# Side-chain edits in a nanobody against a GyrI-like protein

The surface this nanobody covers consists of β-strands, one side of a helix and the neighbouring loops, offering both backbone hydrogen bonds and aromatic side chains. It belongs to a GyrI-like small molecule binding domain-containing protein from Micromonosporaceae. Nothing here has been assayed: all structures and effects on binding are model predictions.

Target sequence: MSESKHIAAVYFSASTPGALFAKAAEWCNANDGRYEIEAVQFEENIHGVAPDERYDLSLYFEPRK

Starting nanobody: EVQLVESGGGVVQPGRSLRLSCAASGFTFSDNMMSWVRQAPGKGLEWIGDIESDGTKIYNPSLKSLVTISRDDSTNTLYLQMNSLRAEDTAIYYCAKSEEPASLDGDLWGKGTLVTVSS

Folding the sequences together gives this model.
Amino acid sequence: MSESKHIAAVYFSASTPGALFAKAAEWCNANDGRYEIEAVQFEENIHGVAPDERYDLSLYFEPRK
Amino acid sequence: EVQLVESGGGVVQPGRSLRLSCAASGFTFSDNMMSWVRQAPGKGLEWIGDIESDGTKIYNPSLKSLVTISRDDSTNTLYLQMNSLRAEDTAIYYCAKSEEPASLDGDLWGKGTLVTVSS
Repeated sequence: MSESKHIAAVYFSASTPGALFAKAAEWCNANDGRYEIEAVQFEENIHGVAPDERYDLSLYFEPRK
Repeated sequence: EVQLVESGGGVVQPGRSLRLSCAASGFTFSDNMMSWVRQAPGKGLEWIGDIESDGTKIYNPSLKSLVTISRDDSTNTLYLQMNSLRAEDTAIYYCAKSEEPASLDGDLWGKGTLVTVSS
């Protein structure tokens, strides 16, 4: 298989928006230079979820190389 | 010896679920990102997803609805839960130790376990 470019997504969940974005920032800093961001999706889950799943963030990226 | 050994493969009917396991030995499992990759007959490798040491999950978005990756660091075991299986999910499933997210360049691979989805 050739190393074709593809879209990947890293998923974060947290109880508050601040905690959520802190997780995403930490991941981005640890992986700096290794990706190109394609999209970000933020979502609030209002019903029937665990406390730490109130907010979701999906970071869609294309890995470099 | 450093190794990864997959298990749980077999023949399943379409629409069923299957959970694969990957037993790790010879390295500090809890410090490492682990990955699942599959190869359908006559096809190339397809990356499924990664799970980082802190539990952060990275998926191929086209497979996200089919699979859930998890890890149990107390038993050095990586898992792949697959649901609503289809014939096109027939493949050899490999676990790998990875250093790069969303990569096929794992530095340690298991032998694979065959999953056949057939009526």

Residues are numbered sequentially along each chain, not by an antibody scheme. Every edit is in the binder, and each variant is made from and compared with the baseline, the best design so far.

Variant 1. The Glu52Leu variant's predicted grip on the target is far looser than before. In CDR2, Glu52 hydrogen-bonds to target Trp27, which a leucine side chain cannot do. The model no longer places the binder reliably, plausibly because that bond is missing.

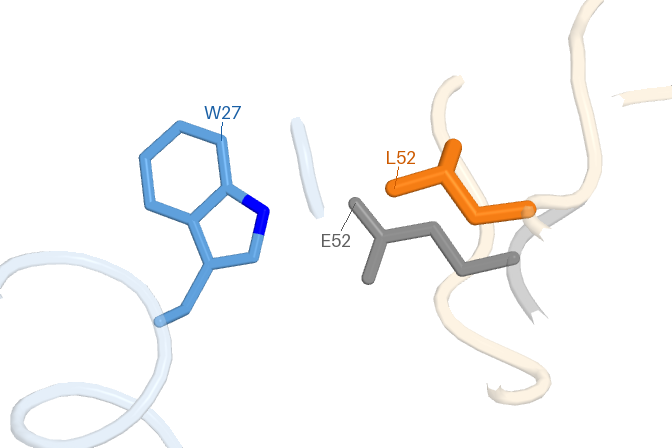
Glu52Leu beside target Trp27, with the old side chain gray, the new one orange and the target blue. Here and below, any dashes link polar atoms that lie close in one sampled model; the text follows the consensus of the predictions, so the two can differ.

Variant 2. It would seem that Thr56Ile leaves predicted affinity about where it was. Thr56 in CDR2 rests against target Phe12, and the larger isoleucine also reaches target Trp27. The added contact brings no evident benefit, so threonine stays.

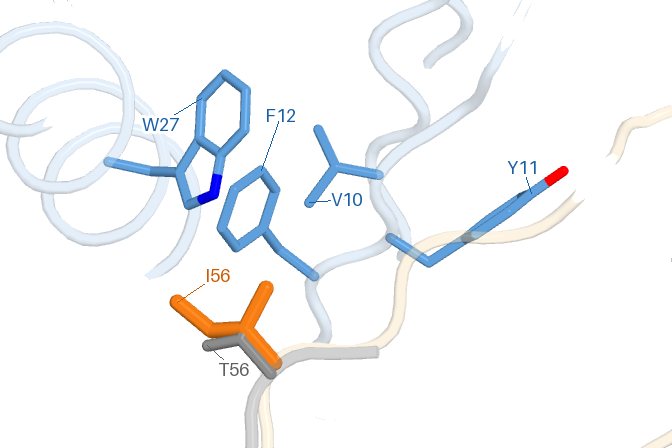
Thr56Ile with target Val10, Tyr11, Phe12 and Trp27.

Variant 3. The Tyr59Ile/Ala102Leu variant is expected to bind far worse. In the baseline, Tyr59 of CDR2 pairs its backbone with target Ala9 and lies against target Tyr11, while Ala102 of CDR3 makes a backbone hydrogen bond to target His6. The variant has no dependable modelled complex, and the blame cannot be divided between the edits.

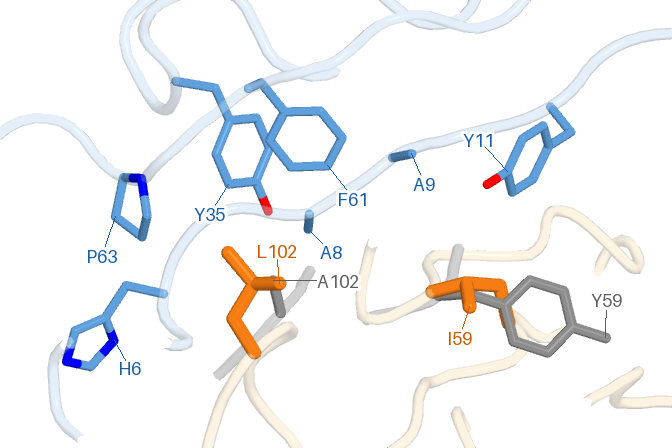
Tyr59Ile/Ala102Leu among target residues including His6, Ala9 and Tyr11.

Variant 4. The prediction for Ile58Trp is that it makes the binder hold the target less well. Ile58 in CDR2 nestles against target Val10 and Phe61. Tryptophan is also hydrophobic but may be too bulky here, and the binder's placement becomes uncertain.

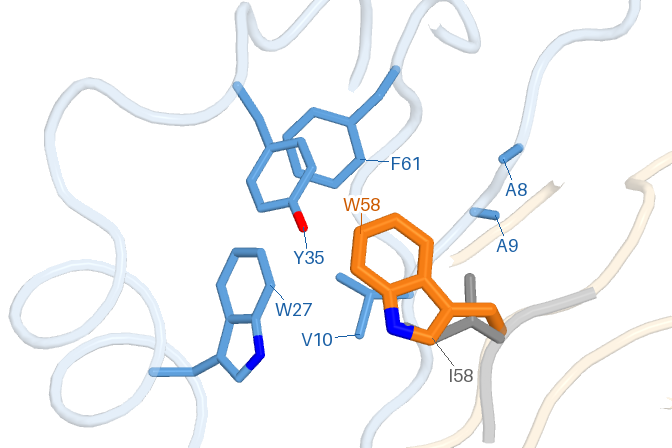
Ile58Trp near target Val10, Trp27, Tyr35 and Phe61.

Variant 5. The Ile58Leu/Leu104His variant's computed grip is much looser, and no clear binding geometry emerges. Leucine branches differently from Ile58 and may fit target Val10 and Phe61 poorly. Leu104 in CDR3 has no lasting target contact, but a polar histidine could disturb its loop, so either edit may be responsible.

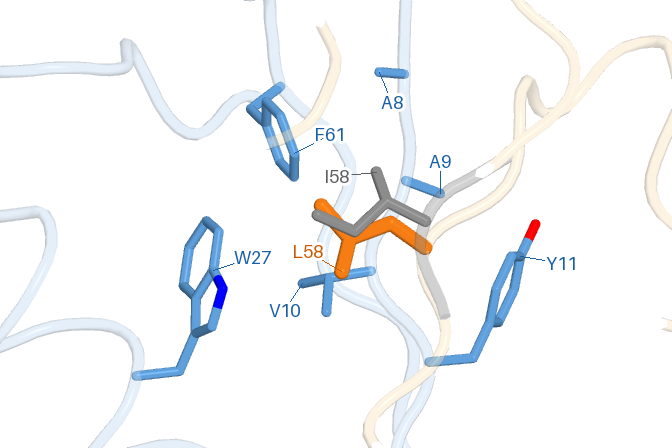
Ile58Leu near target Val10, Trp27 and Phe61.

Variant 6. Ala102Phe appears to leave predicted affinity far lower. The small Ala102 sits against target His6 and bonds to it through the backbone. With phenylalanine the model finds no convincing arrangement, suggesting that a ring prevents this close approach.

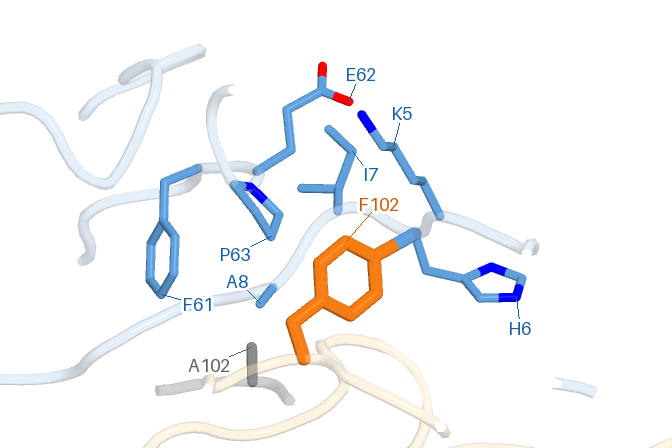
Ala102Phe near target His6, Ile7, Phe61 and Pro63.

Variant 7. The Glu52Ile variant probably binds far worse, according to the model, and its position on the target is unresolved. Like leucine, isoleucine cannot replace the glutamate's hydrogen bond to target Trp27. Both results point to a need for a polar partner there.

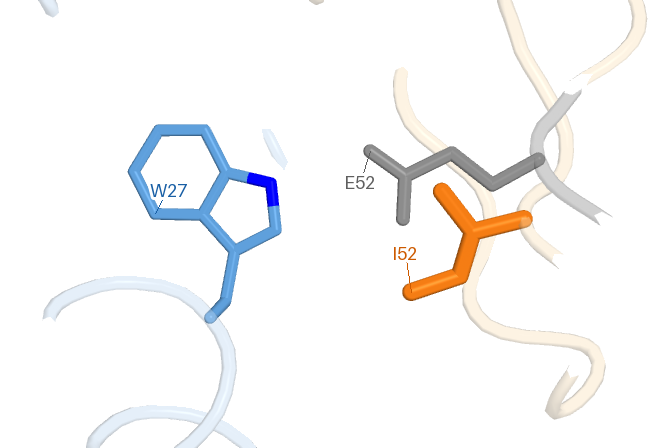
Glu52Ile beside target Trp27.

Variant 8. Tyr59Leu is predicted to make the nanobody bind better. Leucine keeps the backbone bond to target Ala9 and the contact with target Tyr11. The gains appear in CDR3, where Glu100 hydrogen-bonds to target Tyr35, Pro101 meets that same ring and Ala102 touches target Pro63. The binder may be settling a little differently. This variant becomes the baseline.

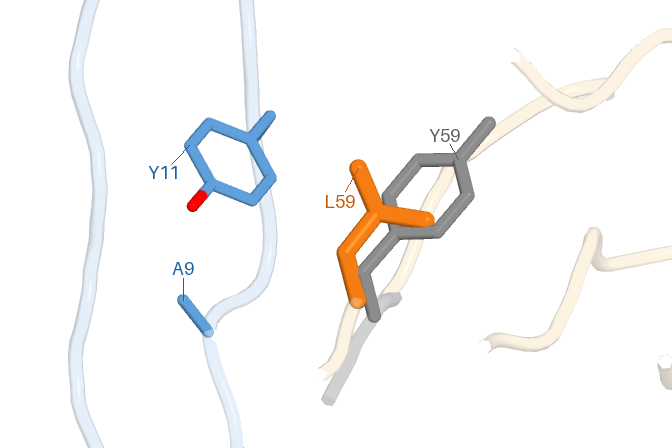
Tyr59Leu with target Ala9 and Tyr11.

Variant 9. The Leu59Ala/Pro101Val variant's modelled grip is looser than before. Alanine retains the backbone bond but cannot reach target Tyr11, while valine preserves proline's contacts with target Tyr35 and Phe61. Binder Glu100 also loses its bond to target Tyr35, and binder Ala102 its packing against target His6. The shortened side chain at 59 is a plausible cause, though it is not tested alone.

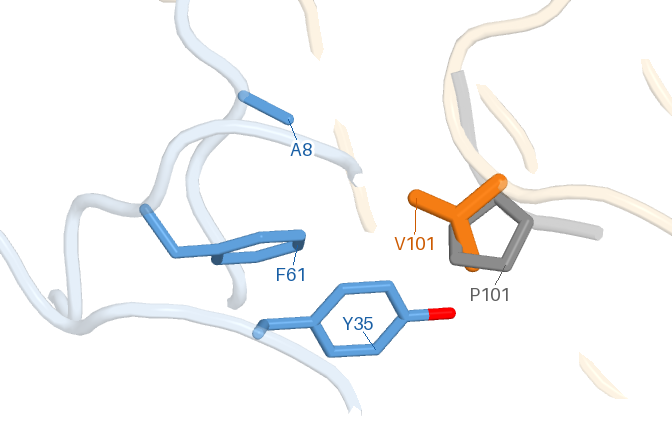
Pro101Val with target Ala8, Tyr35 and Phe61.

Variant 10. It would seem that Lys57Phe leaves computed affinity much lower, with no trustworthy placement of the binder. Lys57 in CDR2 bonds to target Tyr11 backbone to backbone, which phenylalanine could in principle also do. The contacts do not explain this loss.

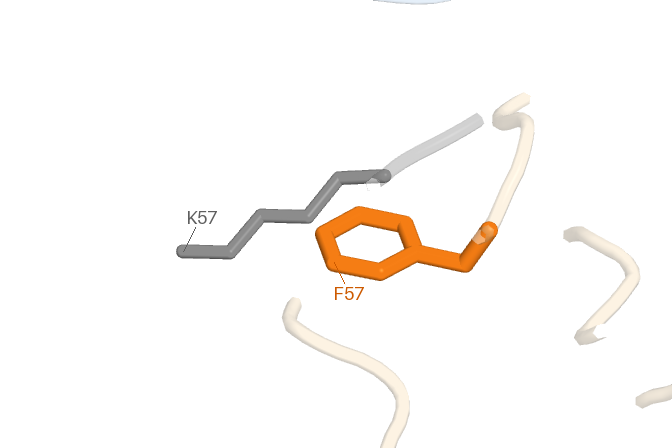
Lys57Phe, with no target residue near enough to draw.

Variant 11. The Pro101Ser/Ala102Asn variant is expected to bind far worse. Pro101 lies against target Tyr35 and Phe61, and Ala102 against target His6 and Pro63. Polar replacements may suit these rings poorly, but the resulting complex is too uncertain to show how, and neither edit is isolated.

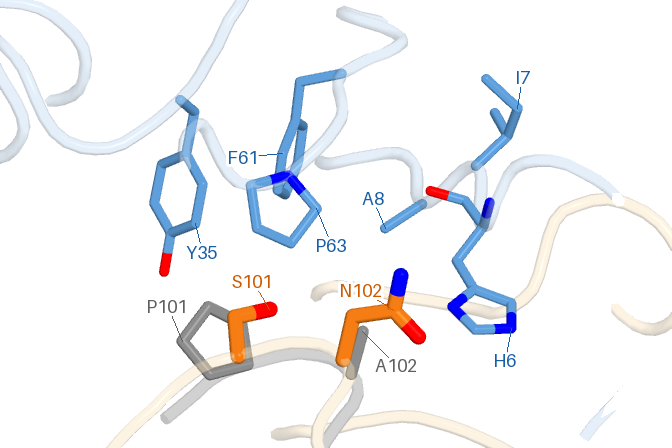
Pro101Ser/Ala102Asn near target His6, Tyr35, Phe61 and Pro63.

Variant 12. The prediction for Glu52Tyr/Leu59Val is much weaker binding, without a settled orientation. The edits remove the carboxylate that bonds to target Trp27 and shorten the side chain against target Tyr11. Earlier losses at 52 cast suspicion on the tyrosine, although valine may contribute.

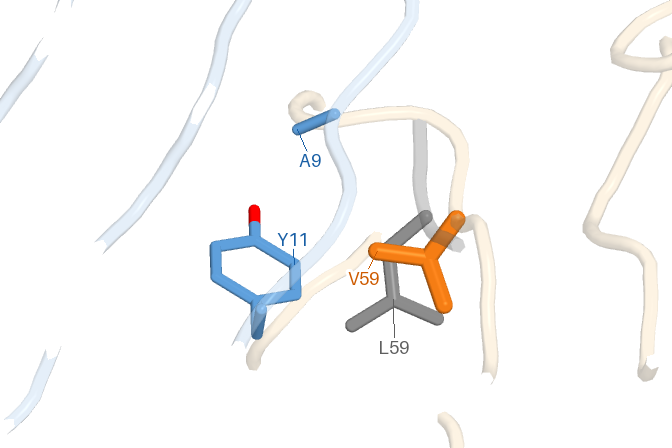
Leu59Val with target Ala9 and Tyr11.

Variant 13. The Leu59Trp/Pro101Phe variant's predicted grip is tighter than before. Where proline touched target Tyr35 and Phe61, Phe101 spreads across target Trp27, Asn31, Arg34, Phe61 and Pro63, bridging helix and strand. Trp59 keeps the backbone bond but leans on target Ala9 instead of Tyr11. Binder Glu99 gains a backbone hydrogen bond to target Arg34. Meanwhile, binder Glu100 loses its salt bridge to that arginine and its bond to target Tyr35, and framework Lys64 leaves target Tyr11. Broader packing at 101 may outweigh these losses, though the pair shares the credit. Both edits enter the baseline.

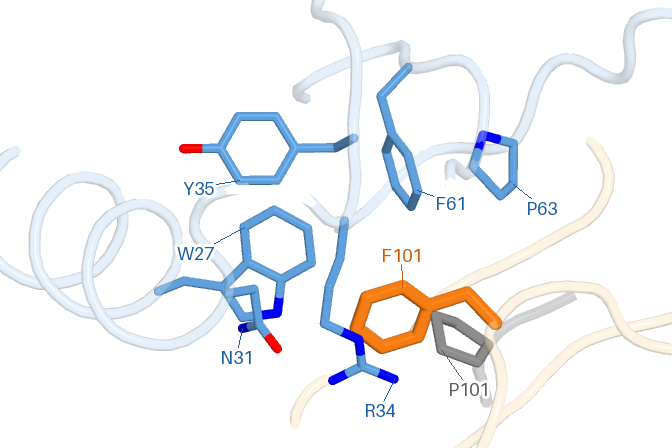
Pro101Phe with target Trp27, Asn31, Arg34, Tyr35, Phe61 and Pro63.

Variant 14. Phe101Ile appears to leave modelled affinity lower. Isoleucine still meets target Trp27, Arg34 and Phe61, but not Asn31 or Pro63. Binder Ala102 picks up the contact with that proline, apparently without making up for the ring.

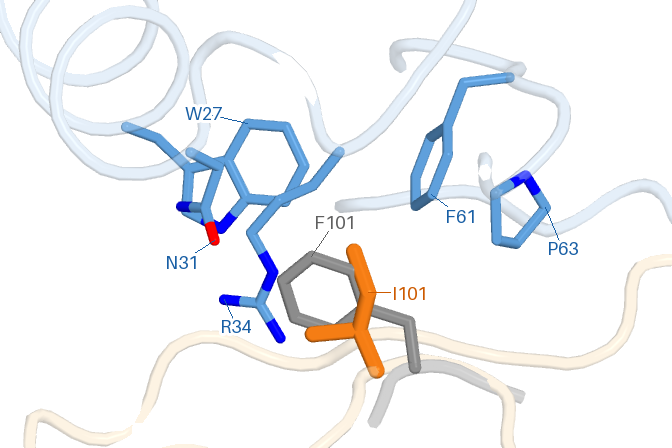
Phe101Ile with target Trp27, Asn31, Arg34, Phe61 and Pro63.

Variant 15. The Phe101Leu variant probably binds about equally, by the model's estimate, so Phe101 stays. The contacts kept, lost and gained match those with isoleucine and cannot explain the difference. Perhaps leucine, which branches farther from the backbone, better mimics phenylalanine's shape.

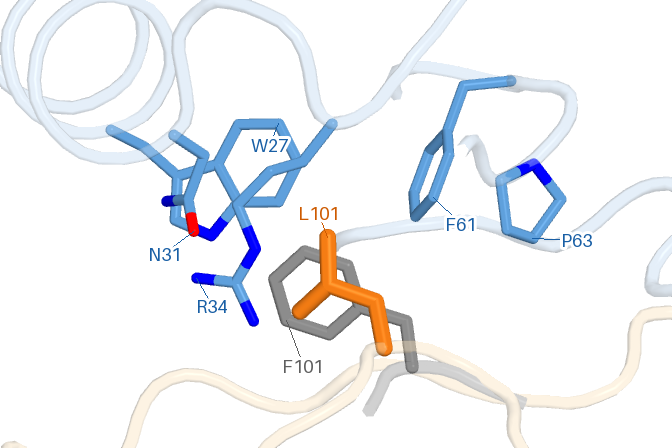
Phe101Leu with target Trp27, Asn31, Arg34, Phe61 and Pro63.

Variant 16. Trp59Tyr/Phe101Ile is predicted to make little difference to binding, and the baseline stands. Ile101 again gives up target Asn31 and Pro63, with binder Ala102 touching the latter. Tyr59 shifts its packing from target Ala9 to Tyr11, which binder Lys64 also regains. Since Phe101Ile alone is unfavourable, tyrosine seems to compensate, perhaps through these restored contacts.

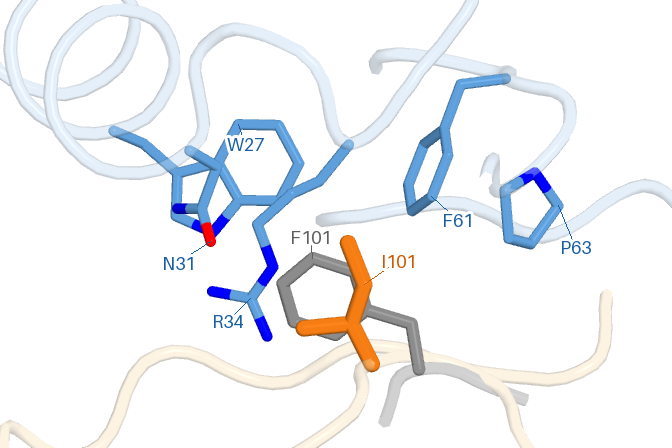
Phe101Ile among target Trp27, Asn31, Arg34, Phe61 and Pro63.

Variant 17. The Trp59Phe variant's computed grip is tighter than before. Phenylalanine keeps the backbone bond to target Ala9 while moving its side-chain contact to target Tyr11, and binder Lys64 gains a hydrogen bond to target Tyr60. The smaller ring seems to fit this strand better than tryptophan, and the edit is kept.

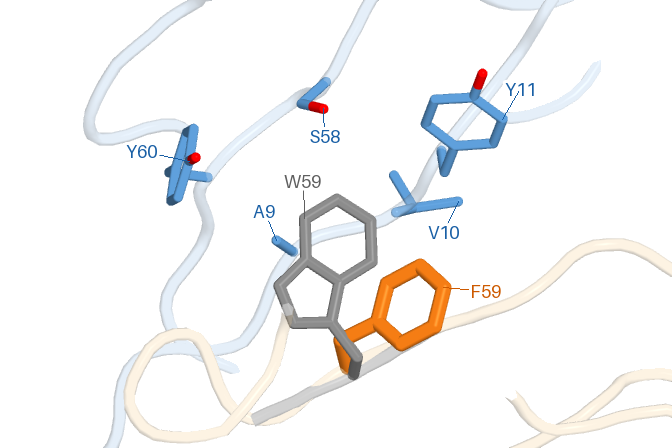
Trp59Phe near target Ala9, Tyr11 and Tyr60.

The best design overall is variant 17, which differs from the start by Tyr59Phe/Pro101Phe and is predicted to bind far better, with a confidently modelled interface.

Final sequence: EVQLVESGGGVVQPGRSLRLSCAASGFTFSDNMMSWVRQAPGKGLEWIGDIESDGTKIFNPSLKSLVTISRDDSTNTLYLQMNSLRAEDTAIYYCAKSEEFASLDGDLWGKGTLVTVSS

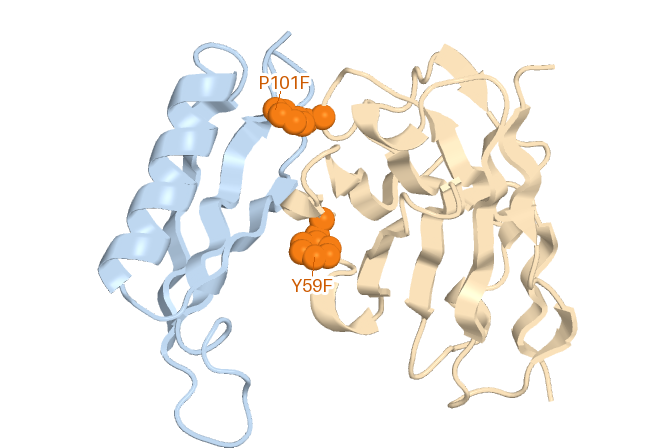
The final complex, with the target pale blue, the binder pale orange and the Tyr59Phe/Pro101Phe side chains as orange spheres.

Against this target, the predictions favor a CDR2 that pairs with a strand, through backbone bonds from binder positions 57 and 59 to target Tyr11 and Ala9. Position 59 does well with a nonpolar side chain that reaches target Tyr11: leucine outperforms tyrosine, and phenylalanine outperforms tryptophan, each in its own background. The predictions also favor keeping binder Glu52 as a hydrogen-bond partner for target Trp27, and binder Ile58 against target Val10 and Phe61. Framework Trp47, Pro61 and Lys64 add contacts, though no variant edits them.

In CDR3, the predictions favor a large hydrophobic residue at 101, phenylalanine or leucine, against target Trp27, Arg34 and Phe61, followed by a small alanine at 102 beside target His6. They argue against aliphatic replacements at 52, phenylalanine at 57 or 102, tryptophan at 58 and isoleucine at 101. Added hydrophobic bulk appears to help only where the target has room for its shape.